The target is a tetratricopeptide repeat protein from Roseateles.

Target sequence: MEPGDYYMLGSLRMREAKLESAAQCFEHDIALASKTGTYYFLGSSAIRLADLMLRLNNPSRAKEVMALVDDETGEYIDGAGFRTKAVLLREAEEQLIHRPSAE

Starting nanobody, numbered sequentially along the chain: QVQLQESGGGLVQAGGSLRLSCAASGNGVSFKVMGWYRQAPGKERELVASILASILTNYADSVKGRFTISRDNAKNTVYLQMNSLKPEDTAVYYCAASRRVPYGTLEELEKKMSYWGQGTQVTVSS

The two are predicted to dock like this:
Amino acid sequence: MEPGDYYMLGSLRMREAKLESAAQCFEHDIALASKTGTYYFLGSSAIRLADLMLRLNNPSRAKEVMALVDDETGEYIDGAGFRTKAVLLREAEEQLIHRPSAE
Amino acid sequence: QVQLQESGGGLVQAGGSLRLSCAASGNGVSFKVMGWYRQAPGKERELVASILASILTNYADSVKGRFTISRDNAKNTVYLQMNSLKPEDTAVYYCAASRRVPYGTLEELEKKMSYWGQGTQVTVSS
């Protein structure tokens, strides 16, 4: 598998609504980009992973991976509308302030 | 006006350790990637280690397991812990940084580093 292969697989898993599997794919793509020094898909995988981490109640991880997203190009569109790095960061901060209960 | 300033270089015997530091001289600059390069006499400059957003590290094969890059975002400072030093590690070490997340390849990263220190000499004697 090369950088970009897991990005494509993760995107498929998102369309199938397999959110945890999609997140694992984007995590793998980021790790492979780092290992190979090939960054063409890094930002794309990172912003999608961040969005998934928010949907999975992990705002700290979402915020962390958004550091890999360029401030000027960090836009992402899903079926629910237009998502930007700024929007996702605001949502992550809101989750951190209101910390979801463990149960 | 931001300048990178290296410190911690010097003379050390083989097997020894050094810790390099590189601090930005100004406030308010947020770097997306920081790294260390080195150049020995008569050789091309090479990447030693890089750190993206404090979470993704990359190392030259020749230093893996011996060197560790880390950074303190609050102080805008990057570190290189150098253990088990060998005479072939002798070089001028340069700190470099960019405000942009890298795109493309690691080989292209050096050309996109916009900020460079003046270098600090590391000499490892046998």
């Amino acid at each position: 598998m090369e950088p970009g292969d897991y990005y494509m697989l993760g995107s498929l898993r998102m369309r199938e609504a397999k959110l945890e599997s999609a997140a694992q794919c984007f995590e793998h793509d980021i790790a492979l980009a780092s290992k190979t020094g090939t960054y063409y898909f890094l930002g794309s995988s990172a912003i999608r992973l961040a969005d998934l981490m928010l949907r999975l109640n992990n705002p700290s991880r979402a915020k962390e991976v958004m550091a890999l997203v360029d401030d000027e190009t960090g836009e992402y569109i899903d079926g629910a509308g237009f998502r930007t790095k700024a929007v996702l960061l605001r949502e992550a901060e809101e989750q951190l302030i209101h910390r979801p209960s463990a149960e | 006006q931001v300048q990178l300033q290296e410190s911690g270089g010097g003379l050390v015997q083989a097997g020894g350790s050094l810790r390099l530091s590189c601090a930005a001289s100004g406030n308010g600059v947020s770097f997306k990637v920081m790294g260390w390069y080195r150049q020995a006499p008569g050789k091309e400059r090479e990447l030693v280690a890089s750190i993206l957003a404090s979470i993704l590290t990359n190392y030259a094969d020749s230093v893996k397991g011996r060197f560790t890059i880390s950074r303190d975002n609050a102080k805008n400072t990057v570190y290189l812990q150098m253990n088990s030093l060998k005479p072939e590690d002798t070089a001028v070490y340069y700190c470099a940084a960019s405000r942009r997340v890298p795109y493309g390849t690691l080989e292209e990263l050096e050309k996109k580093m916009s900020y460079w220190g003046q270098g600090t000499q590391v000499t490892v004697s046998s």

All structures and binding outcomes here are computer predictions, not laboratory measurements.

What does L52Q do to the starting design, in which Leu52 of CDR2 rests against the target's Leu68?

Result: Predicted affinity decreases. Gln52 only grazes target Tyr39, Leu42 and Leu68, and its polar amide probably suits this hydrophobic patch poorly. The starting design remains the running best.

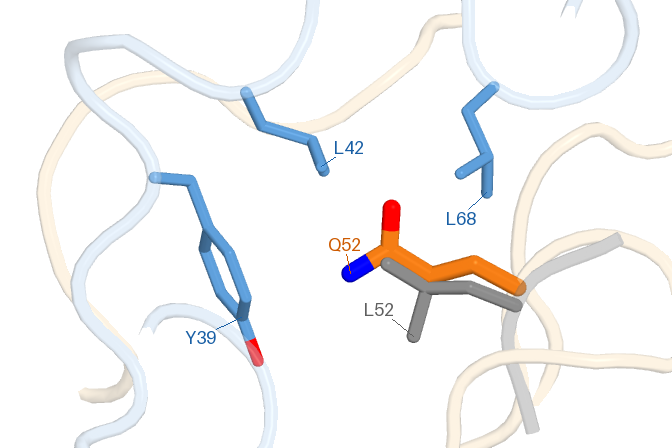
L52Q, with the old side chain in gray, the new one in orange, and target Tyr39, Leu42 and Leu68 in blue. Only one of the repeated predictions is pictured each time, with dashes for its possible hydrogen bonds; the text goes by what most predictions agree on, which may be fewer bonds.

The binder's Ser30, in CDR1, has no stable target contact, while Thr105, in CDR3, brushes target Gly37, Tyr39 and Tyr40. How does S30D/T105N fare?

Result: The pair is predicted to be helpful, and this mutant becomes the running best. Asp30 also lacks a stable partner, and Asn105 only skims target Gly37 and Tyr40, so the contacts do not explain the gain.

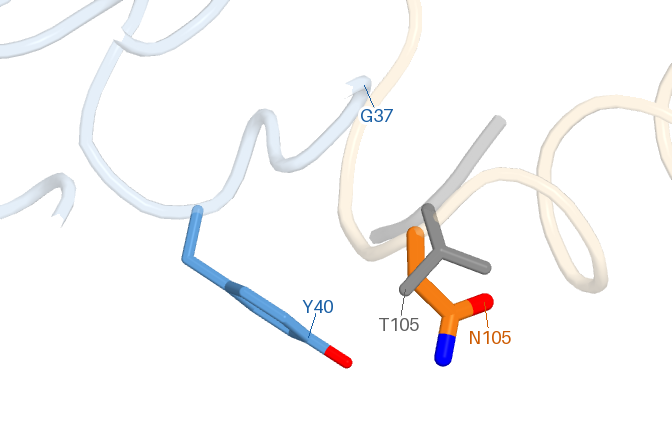
T105N beside target Gly37 and Tyr40.

Val101 in CDR3 lies against target Leu68 and Asp70. What follows from V101N?

Result: Predicted affinity decreases sharply, and the mutant is dropped. The binder can no longer be placed reliably on the target. Asparagine is close to valine in size, so the likely problem is its polarity next to the target's leucine.

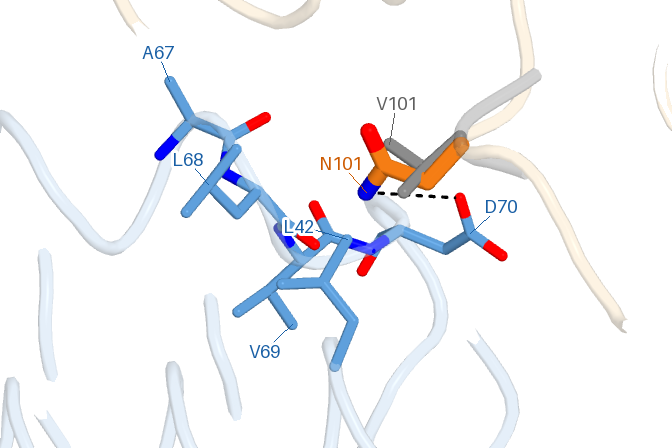
V101N with target Leu42, Ala67, Leu68, Val69 and Asp70.

What about V101I/G104N, which alters the same valine along with CDR3's Gly104, whose backbone hydrogen-bonds to that of target Tyr39?

Result: This mutant is predicted to be very harmful and yields no dependable binding arrangement. Both replacements add bulk and may crowd the loop, but their effects cannot be separated. Neither is kept.

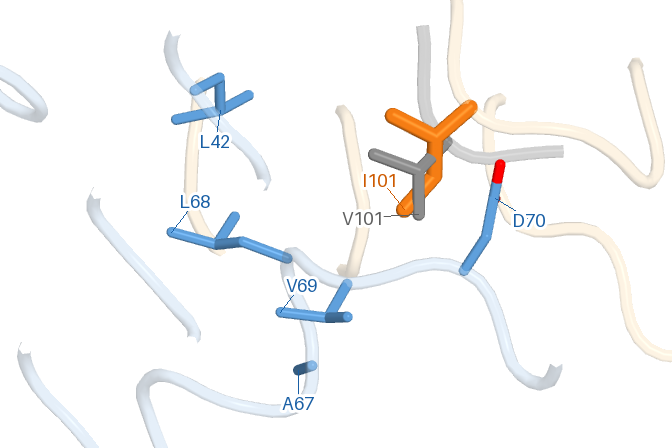
V101I with target Leu42, Ala67, Leu68, Val69 and Asp70.

Ile55 in CDR2 sits against target Glu64 and Leu68, and the binder's Asn105 skims target Gly37 and Tyr40. Does I55Y/N105M make a difference?

Result: Predicted affinity is about the same, and the running best stands. Tyr55 makes only glancing contact with target Arg61, Glu64, Val65 and Leu68, whereas Met105 settles against target Thr38 and Tyr40. The binder's Val101 adds contact with target Val69 and a backbone hydrogen bond to Asp70. Gains in one loop may offset losses in the other.

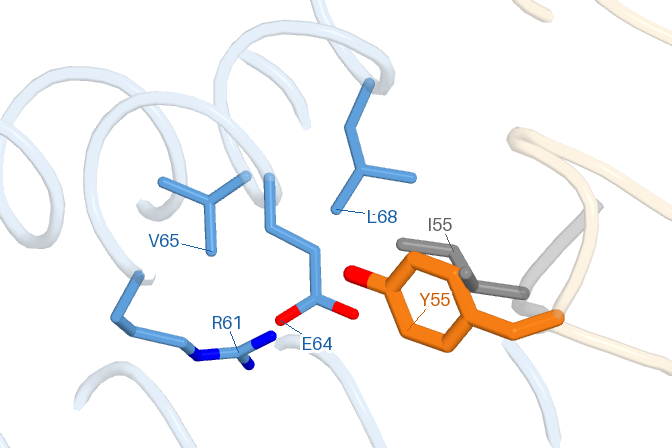
I55Y near target Arg61, Glu64, Val65 and Leu68.

How does the interface respond to L56W, given that CDR2's Leu56 nestles among target Ile30, Ser34 and Leu68?

Result: The replacement is predicted to be harmless, though without benefit, and is not adopted. Trp56 keeps those partners and adds target Val65 and a backbone hydrogen bond to Ser34. However, binder Ala53, Ile55 and Val101 lose their packing with target Ala67, Leu68 and Asp70, respectively. The large ring seems to fit at its neighbors' expense.

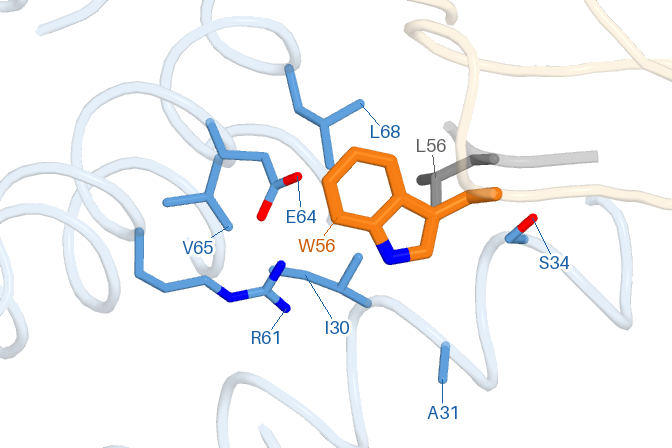
L56W among target Ile30, Ala31, Ser34, Arg61, Glu64, Val65 and Leu68.

L56N/R100Y changes that same leucine and CDR3's Arg100, which forms salt bridges with target Asp70 and Glu72. What is the effect?

Result: Predicted affinity decreases, so both are set aside. Asn56 retains only target Ser34, and Tyr100 leans on target Asp70 without either salt bridge. Lost hydrophobic contact, lost charge pairing or both could be responsible.

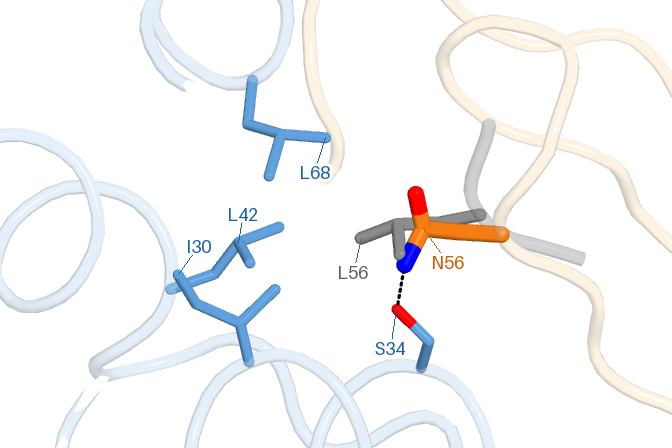
L56N with target Ile30, Ser34, Leu42 and Leu68.

Pro102 in CDR3 rests on target Tyr39. What happens with P102L?

Result: A large decrease in predicted affinity rules this mutant out. Leu102 hardly reaches target Tyr39, and the binder's Tyr103 shifts from target Tyr40 to Leu42. Binder Leu52 and Leu56 gain contact with target Tyr39 and Leu42, respectively. Removing the rigid proline may rearrange the loop in a way that is costly in this sequence context.

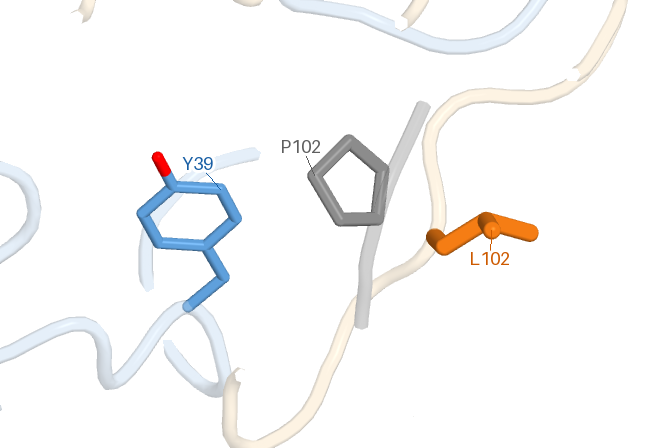
P102L beside target Tyr39.

Lys32 in CDR1 forms a salt bridge with target Asp71 and lies near the like-charged target Lys85. What comes of K32R/V101R, which also replaces the valine lying against target Leu68 and Asp70?

Result: The pair is predicted to be severely harmful and is discarded. No trustworthy placement of the binder emerges. Arg32 preserves the positive charge, so the long, charged Arg101 is the likelier culprit, though neither replacement is tested alone.

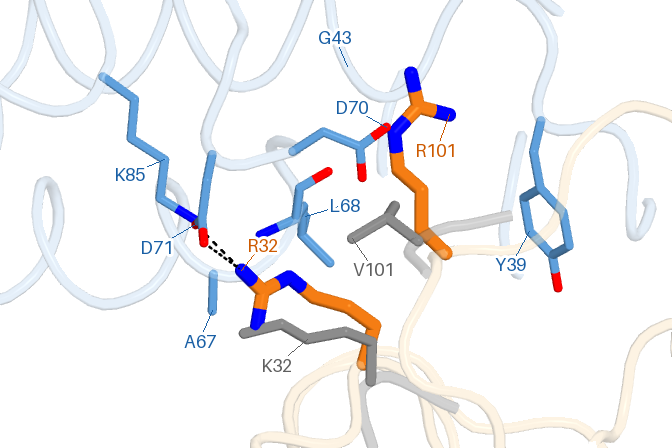
V101R and K32R with target Tyr39, Gly43, Ala67, Leu68, Asp70, Asp71 and Lys85.

CDR3's Leu106 touches target Gly37 and shares a backbone hydrogen bond with it. How does P102L/L106R fare, replacing both this leucine and the proline on target Tyr39?

Result: Predicted affinity increases, and both replacements enter the running best. Leu102 again only grazes target Tyr39, while Arg106 stays against target Gly37 without the hydrogen bond. Binder Asn58 and Arg100 gain packing with target Gly37 and Glu72, respectively. Comparison with P102L alone credits the rescue to L106R. Arginine may suit the target's net negative charge, but the contacts offer no clear explanation.

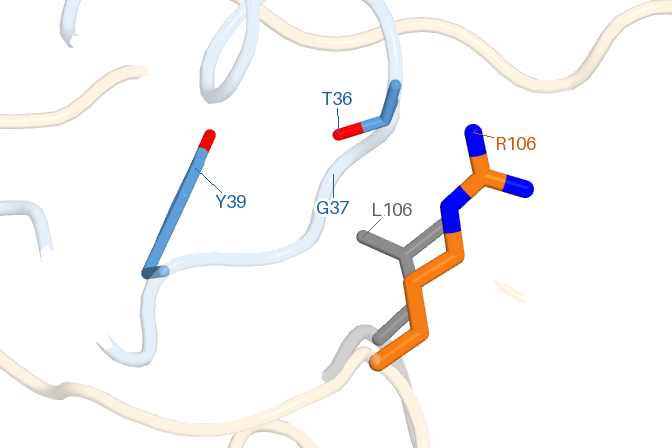
L106R beside target Thr36, Gly37 and Tyr39.

In CDR2, Leu52 now rests on target Tyr39, and Ala53 touches target Ala67. What does L52I/A53G do?

Result: This mutant is predicted to be helpful and takes over as the running best. Ile52 spans target Tyr39 and Leu68, while Gly53 has no lasting contact. Target Asp70 gains packing from binder Arg100 and a backbone hydrogen bond from binder Val101. Isoleucine's shape may fit the patch better, or glycine may let the loop settle.

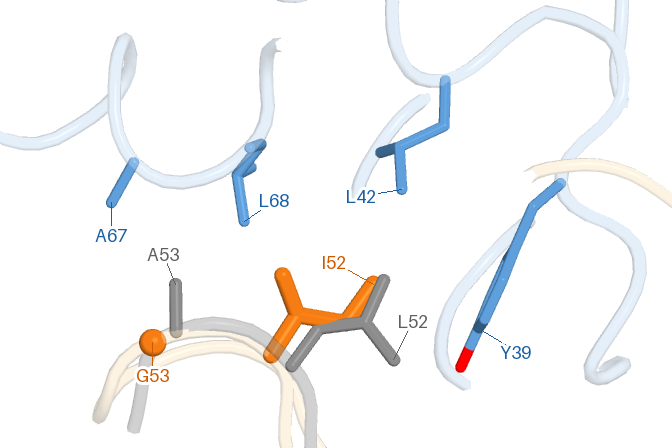
L52I and A53G with target Tyr39, Leu42, Ala67 and Leu68.

Tyr103 in CDR3 now lies against target Tyr39, Leu42, Gly43 and Asp70 and hydrogen-bonds to the backbone of target Leu68 and Asp70. Binder Ile55 still meets target Glu64 and Leu68. What is the outcome of I55T/Y103R?

Result: Predicted affinity decreases steeply, leaving the running best as it is. Thr55 has no stable partner, and Arg103 trades the tyrosine's whole network for a hydrogen bond to the backbone of target Tyr40. Binder Arg100 also loses its salt bridge with target Glu72. Lost packing at either position could contribute.

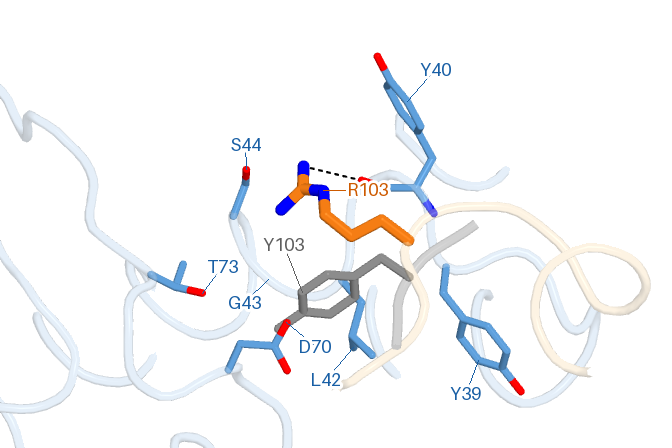
Y103R among target Tyr39, Tyr40, Leu42, Gly43, Ser44, Asp70 and Thr73.

What follows from L56T/G104I, where binder Leu56 contacts target Ser34, Tyr39, Leu42 and Leu68, and binder Gly104 shares a backbone hydrogen bond with target Tyr39?

Result: The combination is predicted to be harmful and is not kept. Thr56 touches only target Ser34. Ile104 preserves the backbone bond, but binder Val101 and Tyr103 lose packing with target Val69 and Tyr39, respectively. Like asparagine, threonine may be too small and polar for position 56, and bulk at 104 may add to the cost.

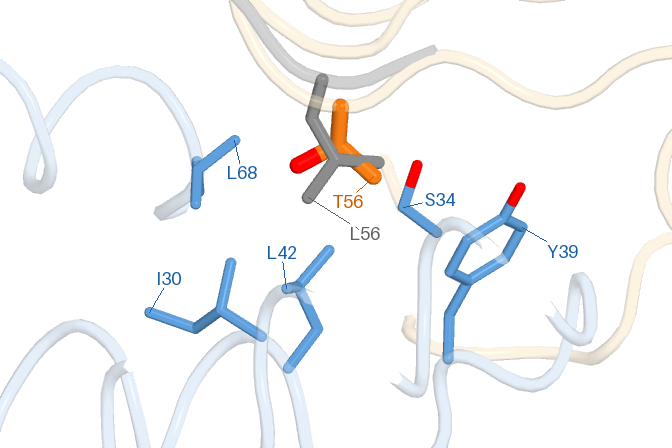
L56T with target Ile30, Ser34, Tyr39, Leu42 and Leu68.

Ser50 in CDR2 brushes target Tyr39. Binder Val101 now lies along target Leu68, Val69 and Asp70, with a backbone hydrogen bond to the last. How does S50P/V101P fare?

Result: There is a large decrease in predicted affinity, and the running best holds. Pro50 likewise only brushes target Tyr39, while Pro101 keeps just its packing with target Asp70. Proline has no backbone NH to donate, which probably explains the missing hydrogen bond, and either proline could distort the chain.

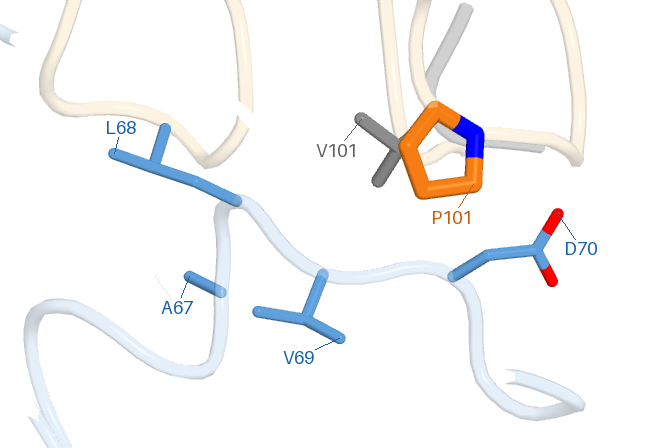
V101P beside target Ala67, Leu68, Val69 and Asp70.

Y103K/S114A replaces the binder tyrosine lodged among target Tyr39, Leu42, Gly43 and Asp70, together with CDR3's Ser114, which has no stable target contact. What happens?

Result: Predicted affinity decreases, and neither replacement is retained. Lys103 merely skims target Tyr39 and Tyr40, and Ala114 finds no partner. Losing the aromatic ring and its hydrogen bonds is the more plausible cause.

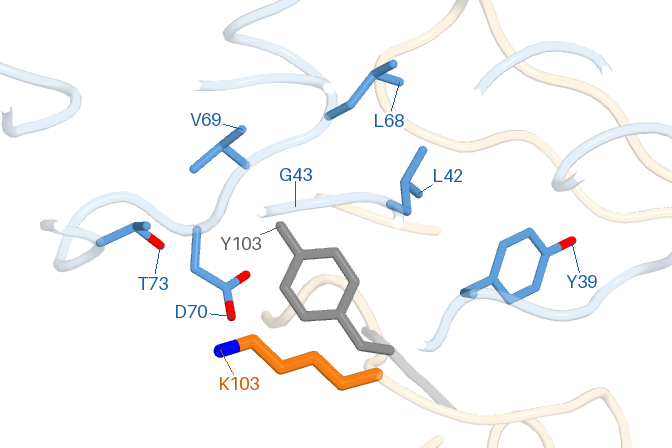
Y103K among target Tyr39, Leu42, Gly43, Leu68, Val69, Asp70 and Thr73.

With binder Ser50 grazing target Tyr39 and binder Ile55 against target Glu64 and Leu68, what is the effect of S50I/I55W?

Result: The pair is predicted to be harmless but no improvement, so the running best stays. Ile50 hardly reaches target Tyr39. Trp55 covers target Glu64, Val65 and Leu68 and hydrogen-bonds to the Glu64 backbone. Binder Leu56 and Tyr103 lose their packing with target Tyr39, which may cancel those gains.

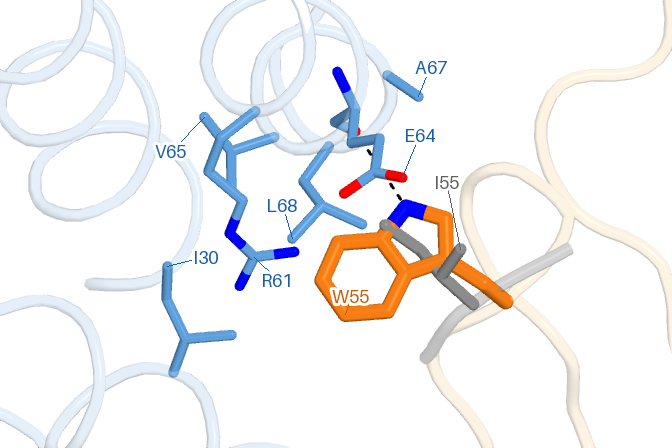
I55W with target Ile30, Arg61, Glu64, Val65, Ala67 and Leu68.

Binder Asp30 has no lasting target contact, and binder Ile52 spans target Tyr39 and Leu68. What happens when D30S/I52L restores the starting residues at both positions?

Result: Predicted affinity decreases greatly, so Asp30 and Ile52 stay. Leu52 keeps target Leu68 but loses Tyr39, and Ser30 has no stable partner. Binder Asn58 loses contact with target Gly37, and binder Arg100 its salt bridge with target Glu72. This suggests that isoleucine fits better, though a longer-range effect of Asp30 cannot be excluded.

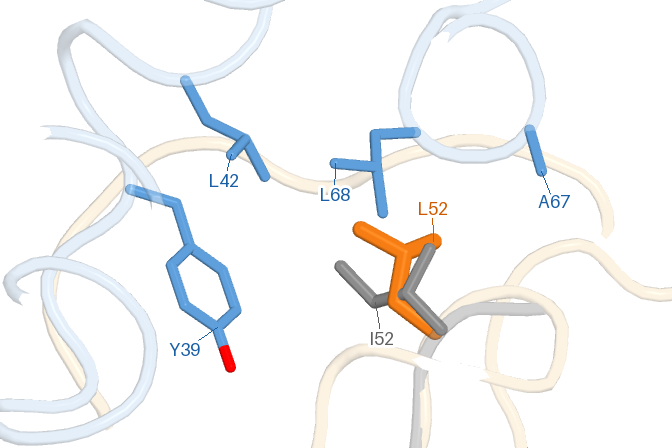
I52L with target Tyr39, Leu42, Ala67 and Leu68.

Ser98 in CDR3 makes no stable contact with the target. What comes of S98H/V101P, which also changes the valine along target Leu68, Val69 and Asp70?

Result: This mutant is predicted to be very harmful and is set aside. His98 finds no partner. Pro101 touches target Leu68 and Asp70 but loses target Val69 and the backbone hydrogen bond. Both Pro101 mutants share these losses, which points toward the proline without isolating it.

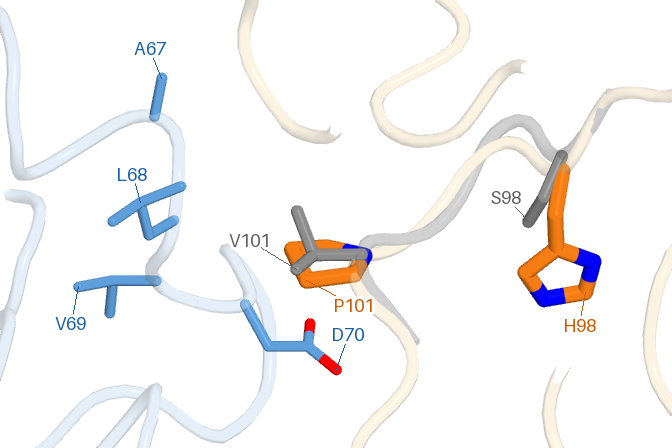
V101P and S98H with target Ala67, Leu68, Val69 and Asp70.

Leu109 in CDR3 rests on target Tyr39. What does L109I do?

Result: Predicted affinity increases, making this mutant the running best. Ile109 rests on the same tyrosine. Its different branching may give a closer fit, but the contacts do not reveal why it helps.

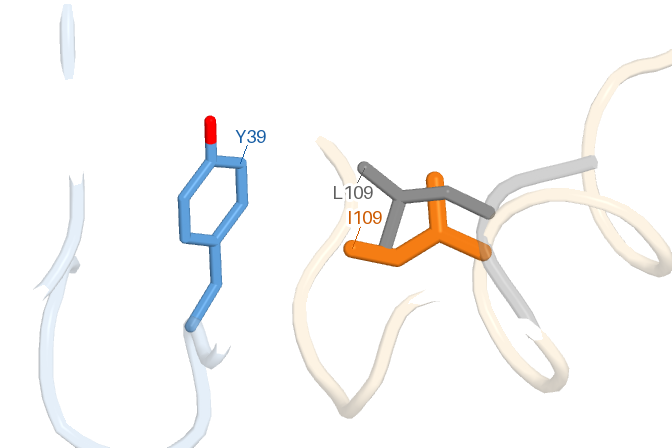
L109I beside target Tyr39.

The overall best design carries S30D/L52I/A53G/P102L/T105N/L106R/L109I. Its predicted affinity is far higher than that of the start, and its interface is modelled with confidence.

Final sequence: QVQLQESGGGLVQAGGSLRLSCAASGNGVDFKVMGWYRQAPGKERELVASIIGSILTNYADSVKGRFTISRDNAKNTVYLQMNSLKPEDTAVYYCAASRRVLYGNREEIEKKMSYWGQGTQVTVSS

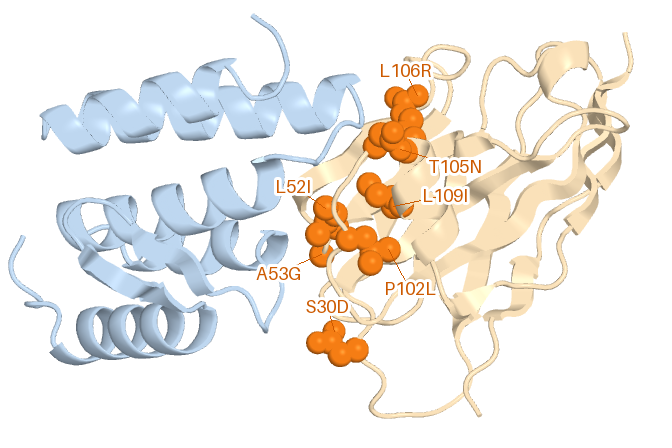
The whole final complex, with the target in pale blue, the binder in pale orange, and side chains that differ from the start as orange spheres.

The predictions favor a binder that covers the target's hydrophobic patch of Tyr39, Leu42 and Leu68, using Ile52 and Leu56 from CDR2 and Val101, Tyr103 and Ile109 from CDR3. Around that patch, binder Lys32 pairs with target Asp71, and binder Arg100 with target Asp70 and Glu72. Hydrogen bonds tie binder Thr57 and Asn58 to target Ser34, binder Gly104 to target Tyr39, and binder Asn105 and Glu108 to target Tyr40.

Binder positions 55 and 56 accept large aromatic side chains without predicted gain, and Leu102 is favored only alongside Arg106. The predictions argue against polar side chains at 52, small polar ones at 55 or 56, positive charge in place of Tyr103 and added bulk at Gly104, although most of this evidence comes from paired replacements. Above all, they favor keeping Val101, with its compact hydrophobic side chain and its backbone hydrogen bond: every mutant that replaces it is predicted to bind far more weakly.